# Nanobody mutations against a RelE/ParE family toxin

The target is a bacterial type II toxin-antitoxin system RelE/ParE family toxin.

Target sequence: MKLEISDIAKENLKKFNKKDYTKIKEKLIYLCDNYEIIKDSKNITSLVNFSNFYRYRISSDIRAVFQIKDDKITILILKIGHRKDIYK

Starting nanobody (VHH), numbered sequentially along the chain: QLQLVESGGGLVQPGGSLRLSCEASGFTFDFSHMGWYRQAPGKQRELVAYISFSGSTNYADSVKGRFTISRDNAKNTVYLQMNSLRPEDTAIYYCAKLKVVGGILRPDYWGKGTPVTVSS

Predicted structure:
Amino acid sequence: MKLEISDIAKENLKKFNKKDYTKIKEKLIYLCDNYEIIKDSKNITSLVNFSNFYRYRISSDIRAVFQIKDDKITILILKIGHRKDIYK
Amino acid sequence: QLQLVESGGGLVQPGGSLRLSCEASGFTFDFSHMGWYRQAPGKQRELVAYISFSGSTNYADSVKGRFTISRDNAKNTVYLQMNSLRPEDTAIYYCAKLKVVGGILRPDYWGKGTPVTVSS
Repeated sequence: MKLEISDIAKENLKKFNKKDYTKIKEKLIYLCDNYEIIKDSKNITSLVNFSNFYRYRISSDIRAVFQIKDDKITILILKIGHRKDIYK
Repeated sequence: QLQLVESGGGLVQPGGSLRLSCEASGFTFDFSHMGWYRQAPGKQRELVAYISFSGSTNYADSVKGRFTISRDNAKNTVYLQMNSLRPEDTAIYYCAKLKVVGGILRPDYWGKGTPVTVSS
């Protein structure tokens, strides 16, 4: 799989402190490298109203929304935020 | 499309130095682990050095203290500085994008390679 970061997610990343930013990068790399192993795990949830959109748990309070692109090999990170804000 | 393009190889005398470069494109470079491998004639390809997304490094015992891996995320480039070169360092050197699956480091994509010959 390859990893792409949307312009919205890049802007989201700027709002995190250095510690959280490093953790987010680590977890997104892990998602990309291990997707086939973890796709059915508790940390990945399909979004009910969107068949190709997923939520990934990075930490207790940090989430990413991602999509698998039509090429089936690209994970596109759409947005990154705190749990309370991820659906806004 | 993903590409890794190595450069900087050549012929050098024992004790000399070379700096290899690998320019990357087609993926989010600063969210990647990168490495250098080498393959001598008749031998298997072996890991020489790797650098994590955060800049942590690791080296094969045979090159520790002589080789230095580094990255420049602004240029999408990984480097291998090779000092105190020996004839046994003669090989084709390959840049690789790496992945860590289940805690195991594996090559994901390869460059074409750049030949290095250390000879009198």

All structures and binding outcomes here are predictions, with no measured affinities behind them.

## Trial 1: D30Y + V100S + V101R

What happens when the binder takes tyrosine at 30 in CDR1, with serine at 100 and arginine at 101 in CDR3?

Result: Predicted binding is greatly reduced. In the starting design, binder Asp30 forms a salt bridge and a backbone hydrogen bond with target Lys25. Tyrosine cannot supply that negative charge, a plausible cost, but the variant has no reliable pose and the mutations cannot be separated. The starting sequence remains the working design.

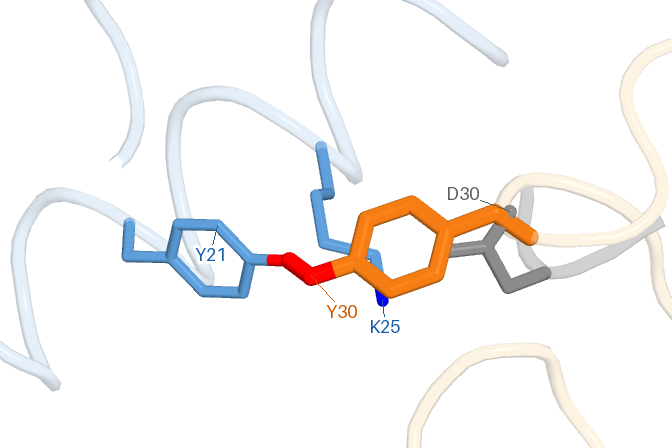
D30Y beside target Tyr21 and Lys25, with the old side chain gray, the new one orange and target residues blue. Only one of the repeated predictions is pictured each time, with dashes for its possible hydrogen bonds; a bond that most other predictions lack is treated as absent in the text.

## Trial 2: S32T

How does adding a methyl group to binder Ser32 in CDR1 affect the design?

Result: Predicted binding is sharply reduced. Ser32 only grazes target Ile29, and the variant cannot be placed with confidence. Branched threonine may disturb the loop's shape, but the contacts do not explain the loss.

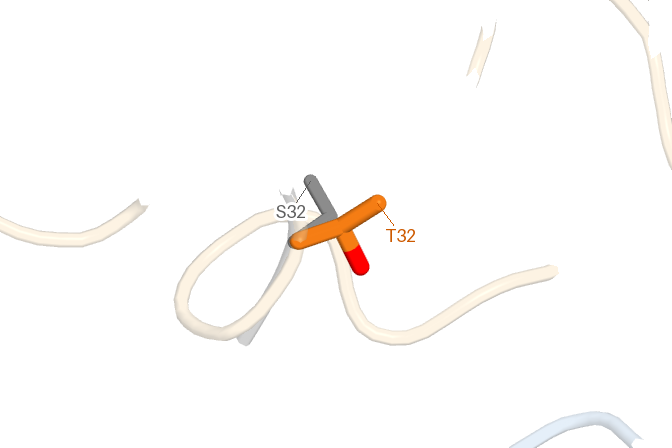
S32T, with the variant laid onto the earlier design's pose and no target residue close enough to draw.

## Trial 3: F53D + V101H + G102L

What follows from aspartate at binder position 53 in CDR2, histidine at 101 and leucine at 102?

Result: Predicted binding is greatly reduced, and no dependable pose emerges. Binder Phe53 rests against target Thr22, Lys25, Glu26 and Ile29; aspartate offers less packing surface and could repel Glu26. Leucine might also disturb the hydrogen bond from the binder's Gly102 backbone to target Asn34.

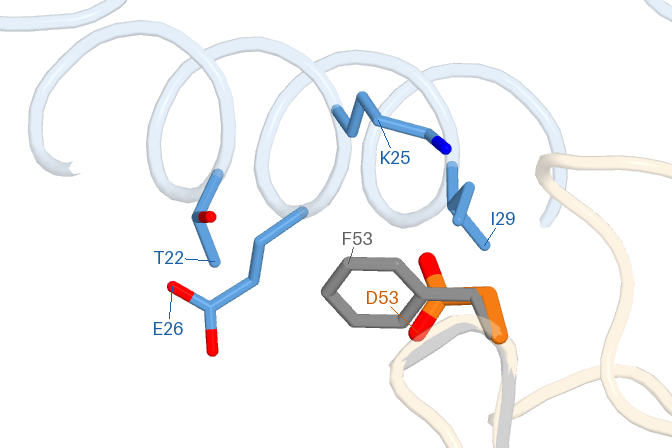
F53D laid onto the earlier design's pose, with target Thr22, Lys25, Glu26 and Ile29.

## Trial 4: H33N

What is the effect of replacing binder His33 in CDR1 with asparagine?

Result: This mutation leaves predicted binding much reduced. His33 makes only glancing contact with target Ile29 and Asp33, yet the variant's placement becomes uncertain. The ring may matter more than those contacts suggest.

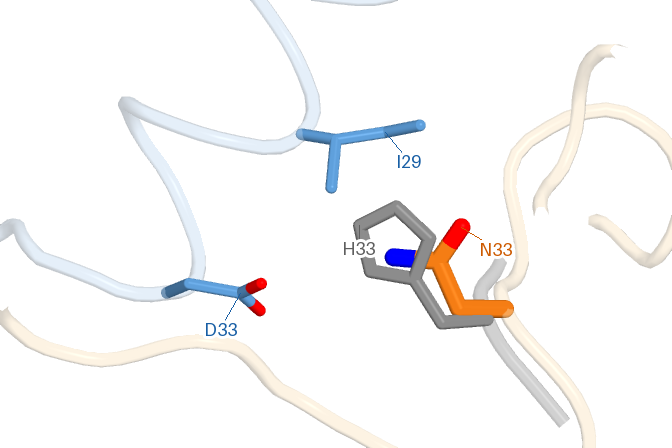
H33N near target Ile29 and Asp33.

## Trial 5: V100K

How does the binder fare with lysine in place of Val100?

Result: Predicted binding is improved. Both residues hydrogen-bond through the backbone to target Asp33 and Asn34, so no new contact explains the gain. Lysine's positive charge may suit the nearby acidic Asp33. V100K enters the working design.

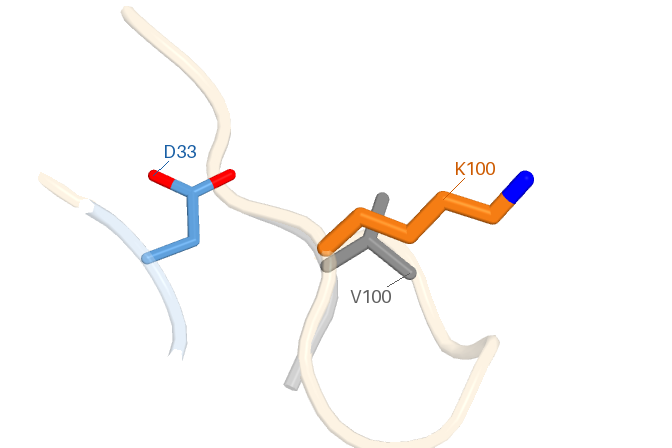
V100K beside target Asp33.

## Trial 6: D30E + F53T + K100L

What if the binder has a longer acid at 30, threonine at 53 and leucine at 100?

Result: Predicted binding is heavily reduced. Without a trustworthy pose, the cause is uncertain. Glutamate may misalign the salt bridge to target Lys25, threonine cannot cover the helix as phenylalanine does, and leucine removes the charge near target Asp33.

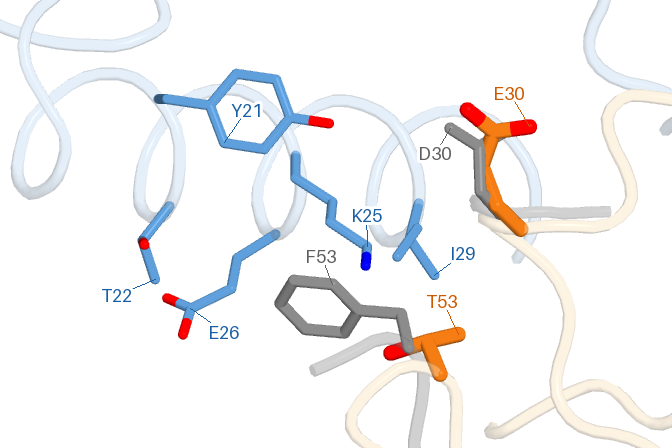
F53T and D30E with target Tyr21, Thr22, Lys25, Glu26 and Ile29.

## Trial 7: V101I + Y109F

What comes of enlarging binder Val101 to isoleucine and removing the hydroxyl of Tyr109, both in CDR3?

Result: Predicted binding is essentially unchanged. Isoleucine, like valine, only brushes target Asp33, Asn34 and Ile37, while position 109 loses a faint contact with target Lys2. Little seems at stake in either swap, and neither is kept.

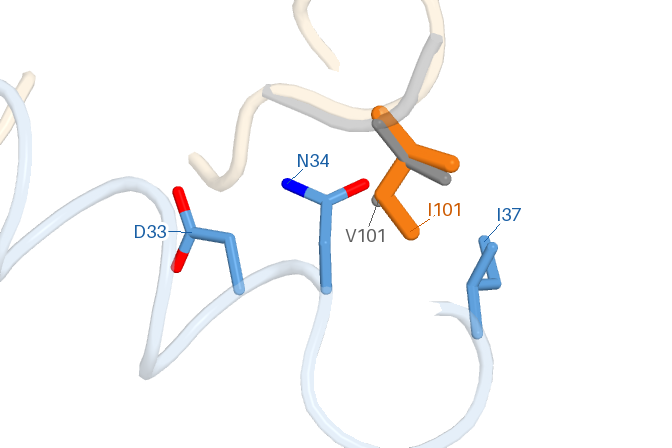
V101I near target Asp33, Asn34 and Ile37.

## Trial 8: H33N + V101P

How does asparagine at binder position 33 fare alongside proline at 101?

Result: Predicted binding is reduced. Position 33 loses its light contact with target Asp33, and position 101 with target Ile37. Elsewhere, binder Asp30 loses its salt bridge to target Lys25, and binder Lys100 its backbone hydrogen bond to target Asn34. These indirect losses may explain the decline.

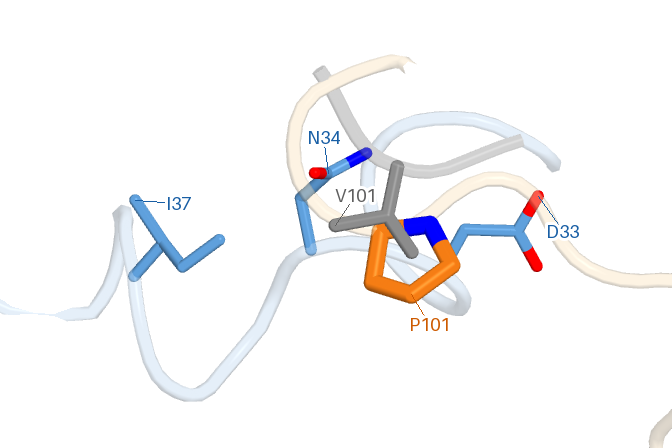
V101P near target Asp33, Asn34 and Ile37.

## Trial 9: K99Y + D108E

What do tyrosine at 99 and glutamate at 108 do in the binder's CDR3?

Result: Together they give improved predicted binding. The pose shifts: whereas binder Lys99 lies against target Asp33, Tyr99 meets target Met1 and Lys2, and binder Glu108 also reaches Lys2. An aromatic ring and an acid plausibly suit these long side chains, one nonpolar and one positively charged, though neither mutation is tested alone.

In CDR1, Thr28 trades a hydrogen bond to the target's Leu3 backbone for packing against target Ile5. Binder Asp30 gains a hydrogen bond to target Tyr21 and loses its backbone bond to Lys25. Binder Phe31 reaches target Leu13, while binder Phe53 leaves target Thr22. Both mutations join the working design.

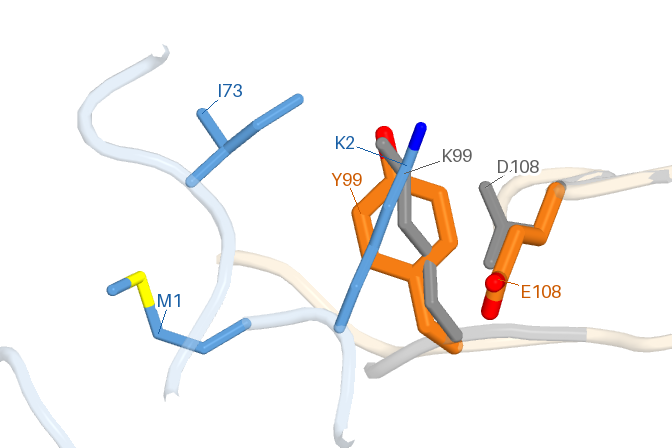
K99Y and D108E with target Met1, Lys2 and Ile73, the old binder laid onto the new pose.

## Trial 10: D30W

What happens when tryptophan replaces binder Asp30?

Result: Predicted binding is greatly reduced. Asp30 hydrogen-bonds to target Tyr21 and pairs with the charge of target Lys25. The variant has no reliable pose, probably because a bulky, neutral ring cannot fill the role of a compact carboxylate.

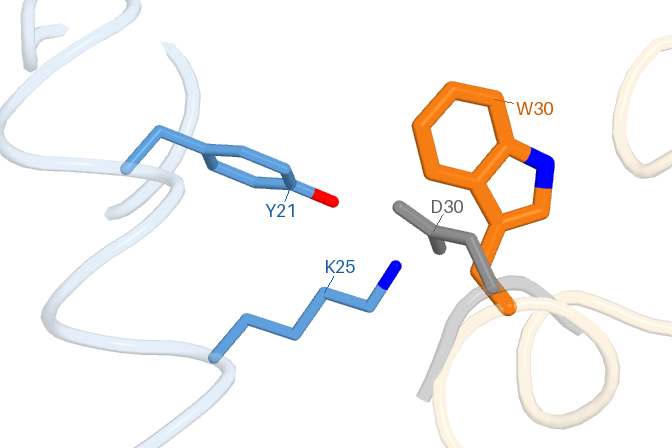
D30W beside target Tyr21 and Lys25.

## Trial 11: H33S + G55D + V101P

How does the binder respond to serine at 33, aspartate at 55 in CDR2 and proline at 101?

Result: The combination leaves predicted binding sharply reduced. Binder His33 now hydrogen-bonds to target Asp33, and serine loses that contact. Position 55 has no steady partner either way, and 101 stays peripheral.

Binder Gly102 gains a backbone bond with target Asp33, but binder Asp30, Phe53 and Lys100 lose, respectively, the salt bridge to target Lys25, packing against Glu26 and a backbone bond with Met1. The damage appears spread across the interface.

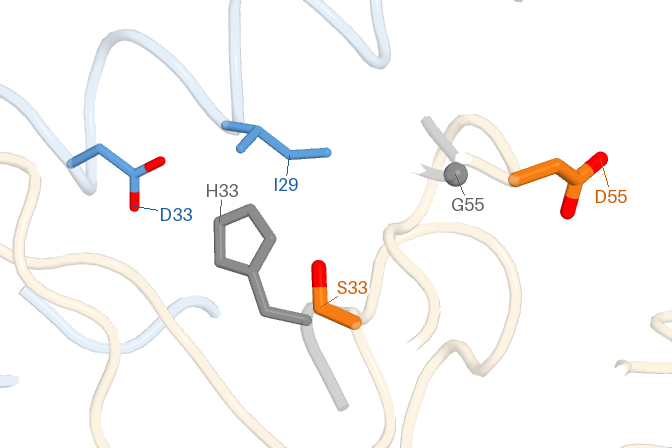
H33S and G55D with target Ile29 and Asp33.

## Trial 12: K100N + V101P

What is the effect of asparagine at binder position 100 with proline next to it?

Result: Predicted binding is greatly reduced. Binder Lys100 bonds backbone to backbone with target Met1 and leans on target Asp33, whereas Asn100 merely grazes Asp33. Binder Phe31 also loses target Ile29, though binder Gly102 gains a backbone bond with target Asp33. Proline may reshape the loop, but its effect is entangled with the loss of lysine.

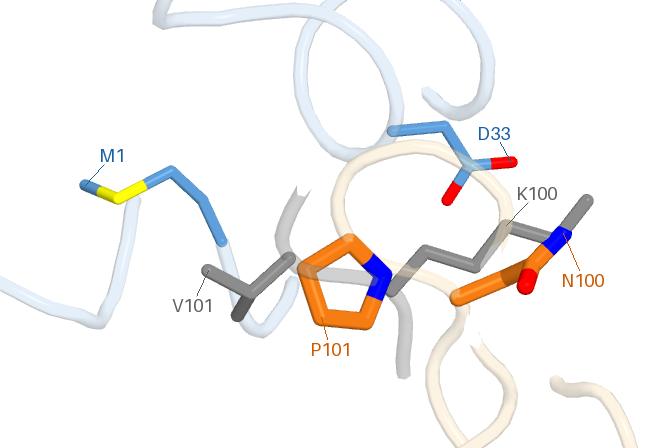
K100N and V101P near target Met1 and Asp33.

## Trial 13: F53G + S54N + E108D

What follows when the binder takes glycine at 53 and asparagine at 54, and returns to aspartate at 108?

Result: Predicted binding is improved. The packing of binder Phe53 against target Lys25, Glu26 and Ile29 gives way to a hydrogen bond from the Gly53 backbone to Lys25. Binder Asn54 rests on target Glu26, where serine has no steady contact, and binder Asp108 adds a salt bridge with target Lys2. These gains seem to outweigh losing the ring and binder Phe31's contact with target Ile29, though no single mutation can be credited. All three enter the working design.

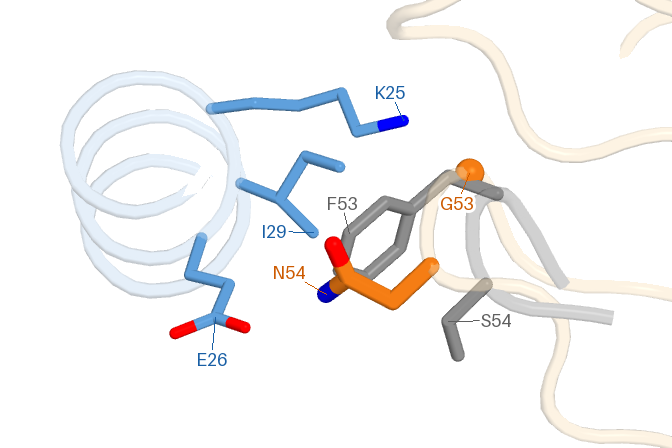
F53G and S54N with target Lys25, Glu26 and Ile29.

## Trial 14: F31E + V101W + D108G

What if the binder carries glutamate at 31, tryptophan at 101 and glycine at 108?

Result: Predicted binding is severely reduced, and the variant cannot be placed reliably. Binder Phe31 nestles among target Leu3, Ile5, Leu13, Tyr21, Lys25 and Leu28, a mostly hydrophobic site where a charge is likely costly. Glycine at 108 also removes the acid that pairs with target Lys2, so the blame may be shared.

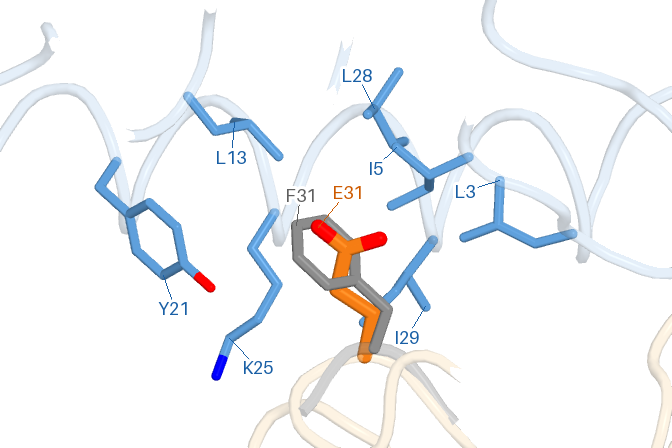
F31E laid onto the earlier design's pose, with target Leu3, Ile5, Leu13, Tyr21, Lys25, Leu28 and Ile29.

## Trial 15: H33N + Y99K + K100V

How does asparagine at 33 combine with the binder's original Lys99 and Val100?

Result: Predicted binding is much reduced, with no dependable pose. In the working design, binder His33 and Lys100 both press against target Asp33, His33 also hydrogen-bonding to it, while binder Tyr99 covers target Met1 and Lys2. Any of the replacements could contribute.

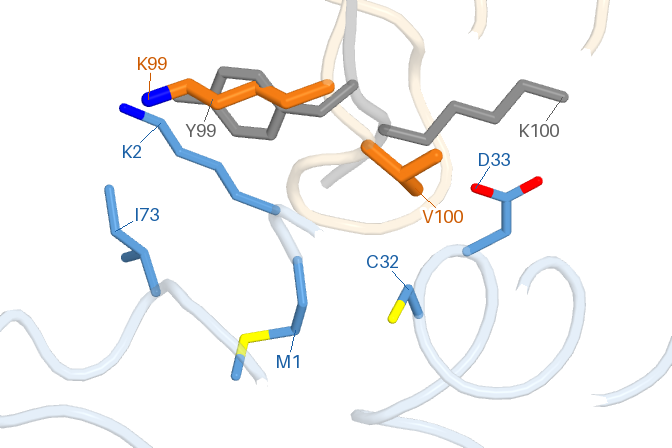
K100V and Y99K laid onto the earlier design's pose, with target Met1, Lys2, Cys32, Asp33 and Ile73.

## Trial 16: G53F + N54S + K100N

What comes of restoring binder Phe53 and Ser54 while placing asparagine at 100?

Result: Predicted binding is greatly reduced. Binder Phe53 regains its packing and binder Phe31 again meets target Ile29, but the Gly53 backbone bond and the Asn54 contact disappear. Binder His33 also stops packing against target Asp33. Binder Asn100 keeps lysine's contacts with target Met1 and Asp33, so any cost there may reflect the missing charge.

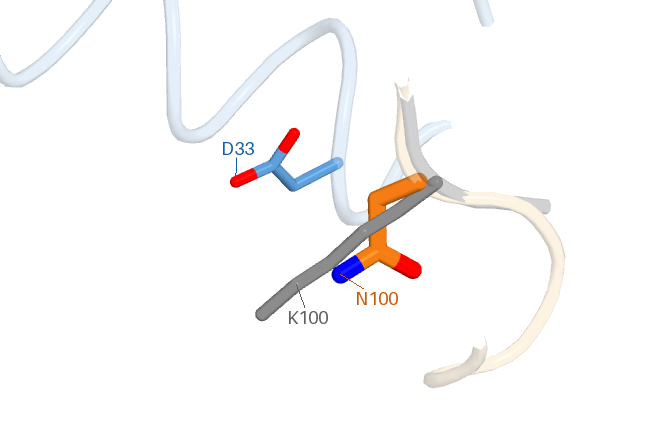
K100N beside target Asp33.

## The final design

The best design comes from trial 13 and differs from the start by F53G + S54N + K99Y + V100K. Its predicted binding is greatly improved over the start, and its interface is modelled with confidence.

Final sequence: QLQLVESGGGLVQPGGSLRLSCEASGFTFDFSHMGWYRQAPGKQRELVAYISGNGSTNYADSVKGRFTISRDNAKNTVYLQMNSLRPEDTAIYYCAKLYKVGGILRPDYWGKGTPVTVSS

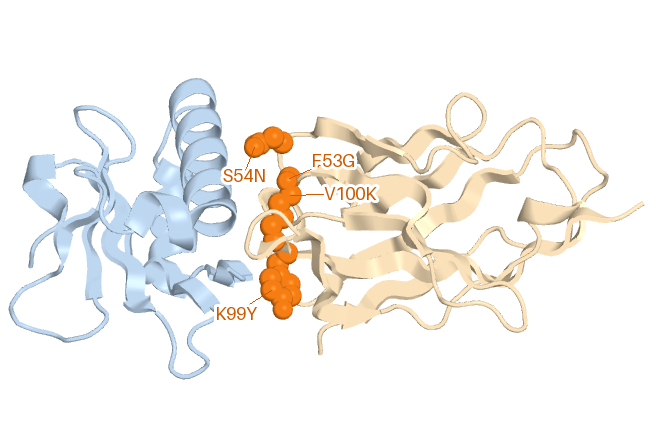
The whole final complex, with the target pale blue, the binder pale orange and side chains that differ from the start as orange spheres.

## What this target wants from a binder

In CDR1, the predictions favor aromatic Phe31 in the target's hydrophobic patch, Thr28 against target Ile5, the short acid Asp30 for target Tyr21 and Lys25, and His33 for target Asp33. In CDR2, they favor Gly53 with polar Asn54 against target Lys25 and Glu26, a pair introduced together with Asp108. In CDR3, they favor aromatic Tyr99 over target Met1 and Lys2, positive Lys100 beside target Asp33 with its backbone bonded to Met1, and acidic Asp108 opposite target Lys2.

The predictions argue against bulky neutral residues at binder position 30, threonine at 32 and replacing His33. A charge at 31, aspartate or threonine at 53, loss of Lys100 and proline at 101 also look unfavorable, though that evidence comes mainly from combined mutations.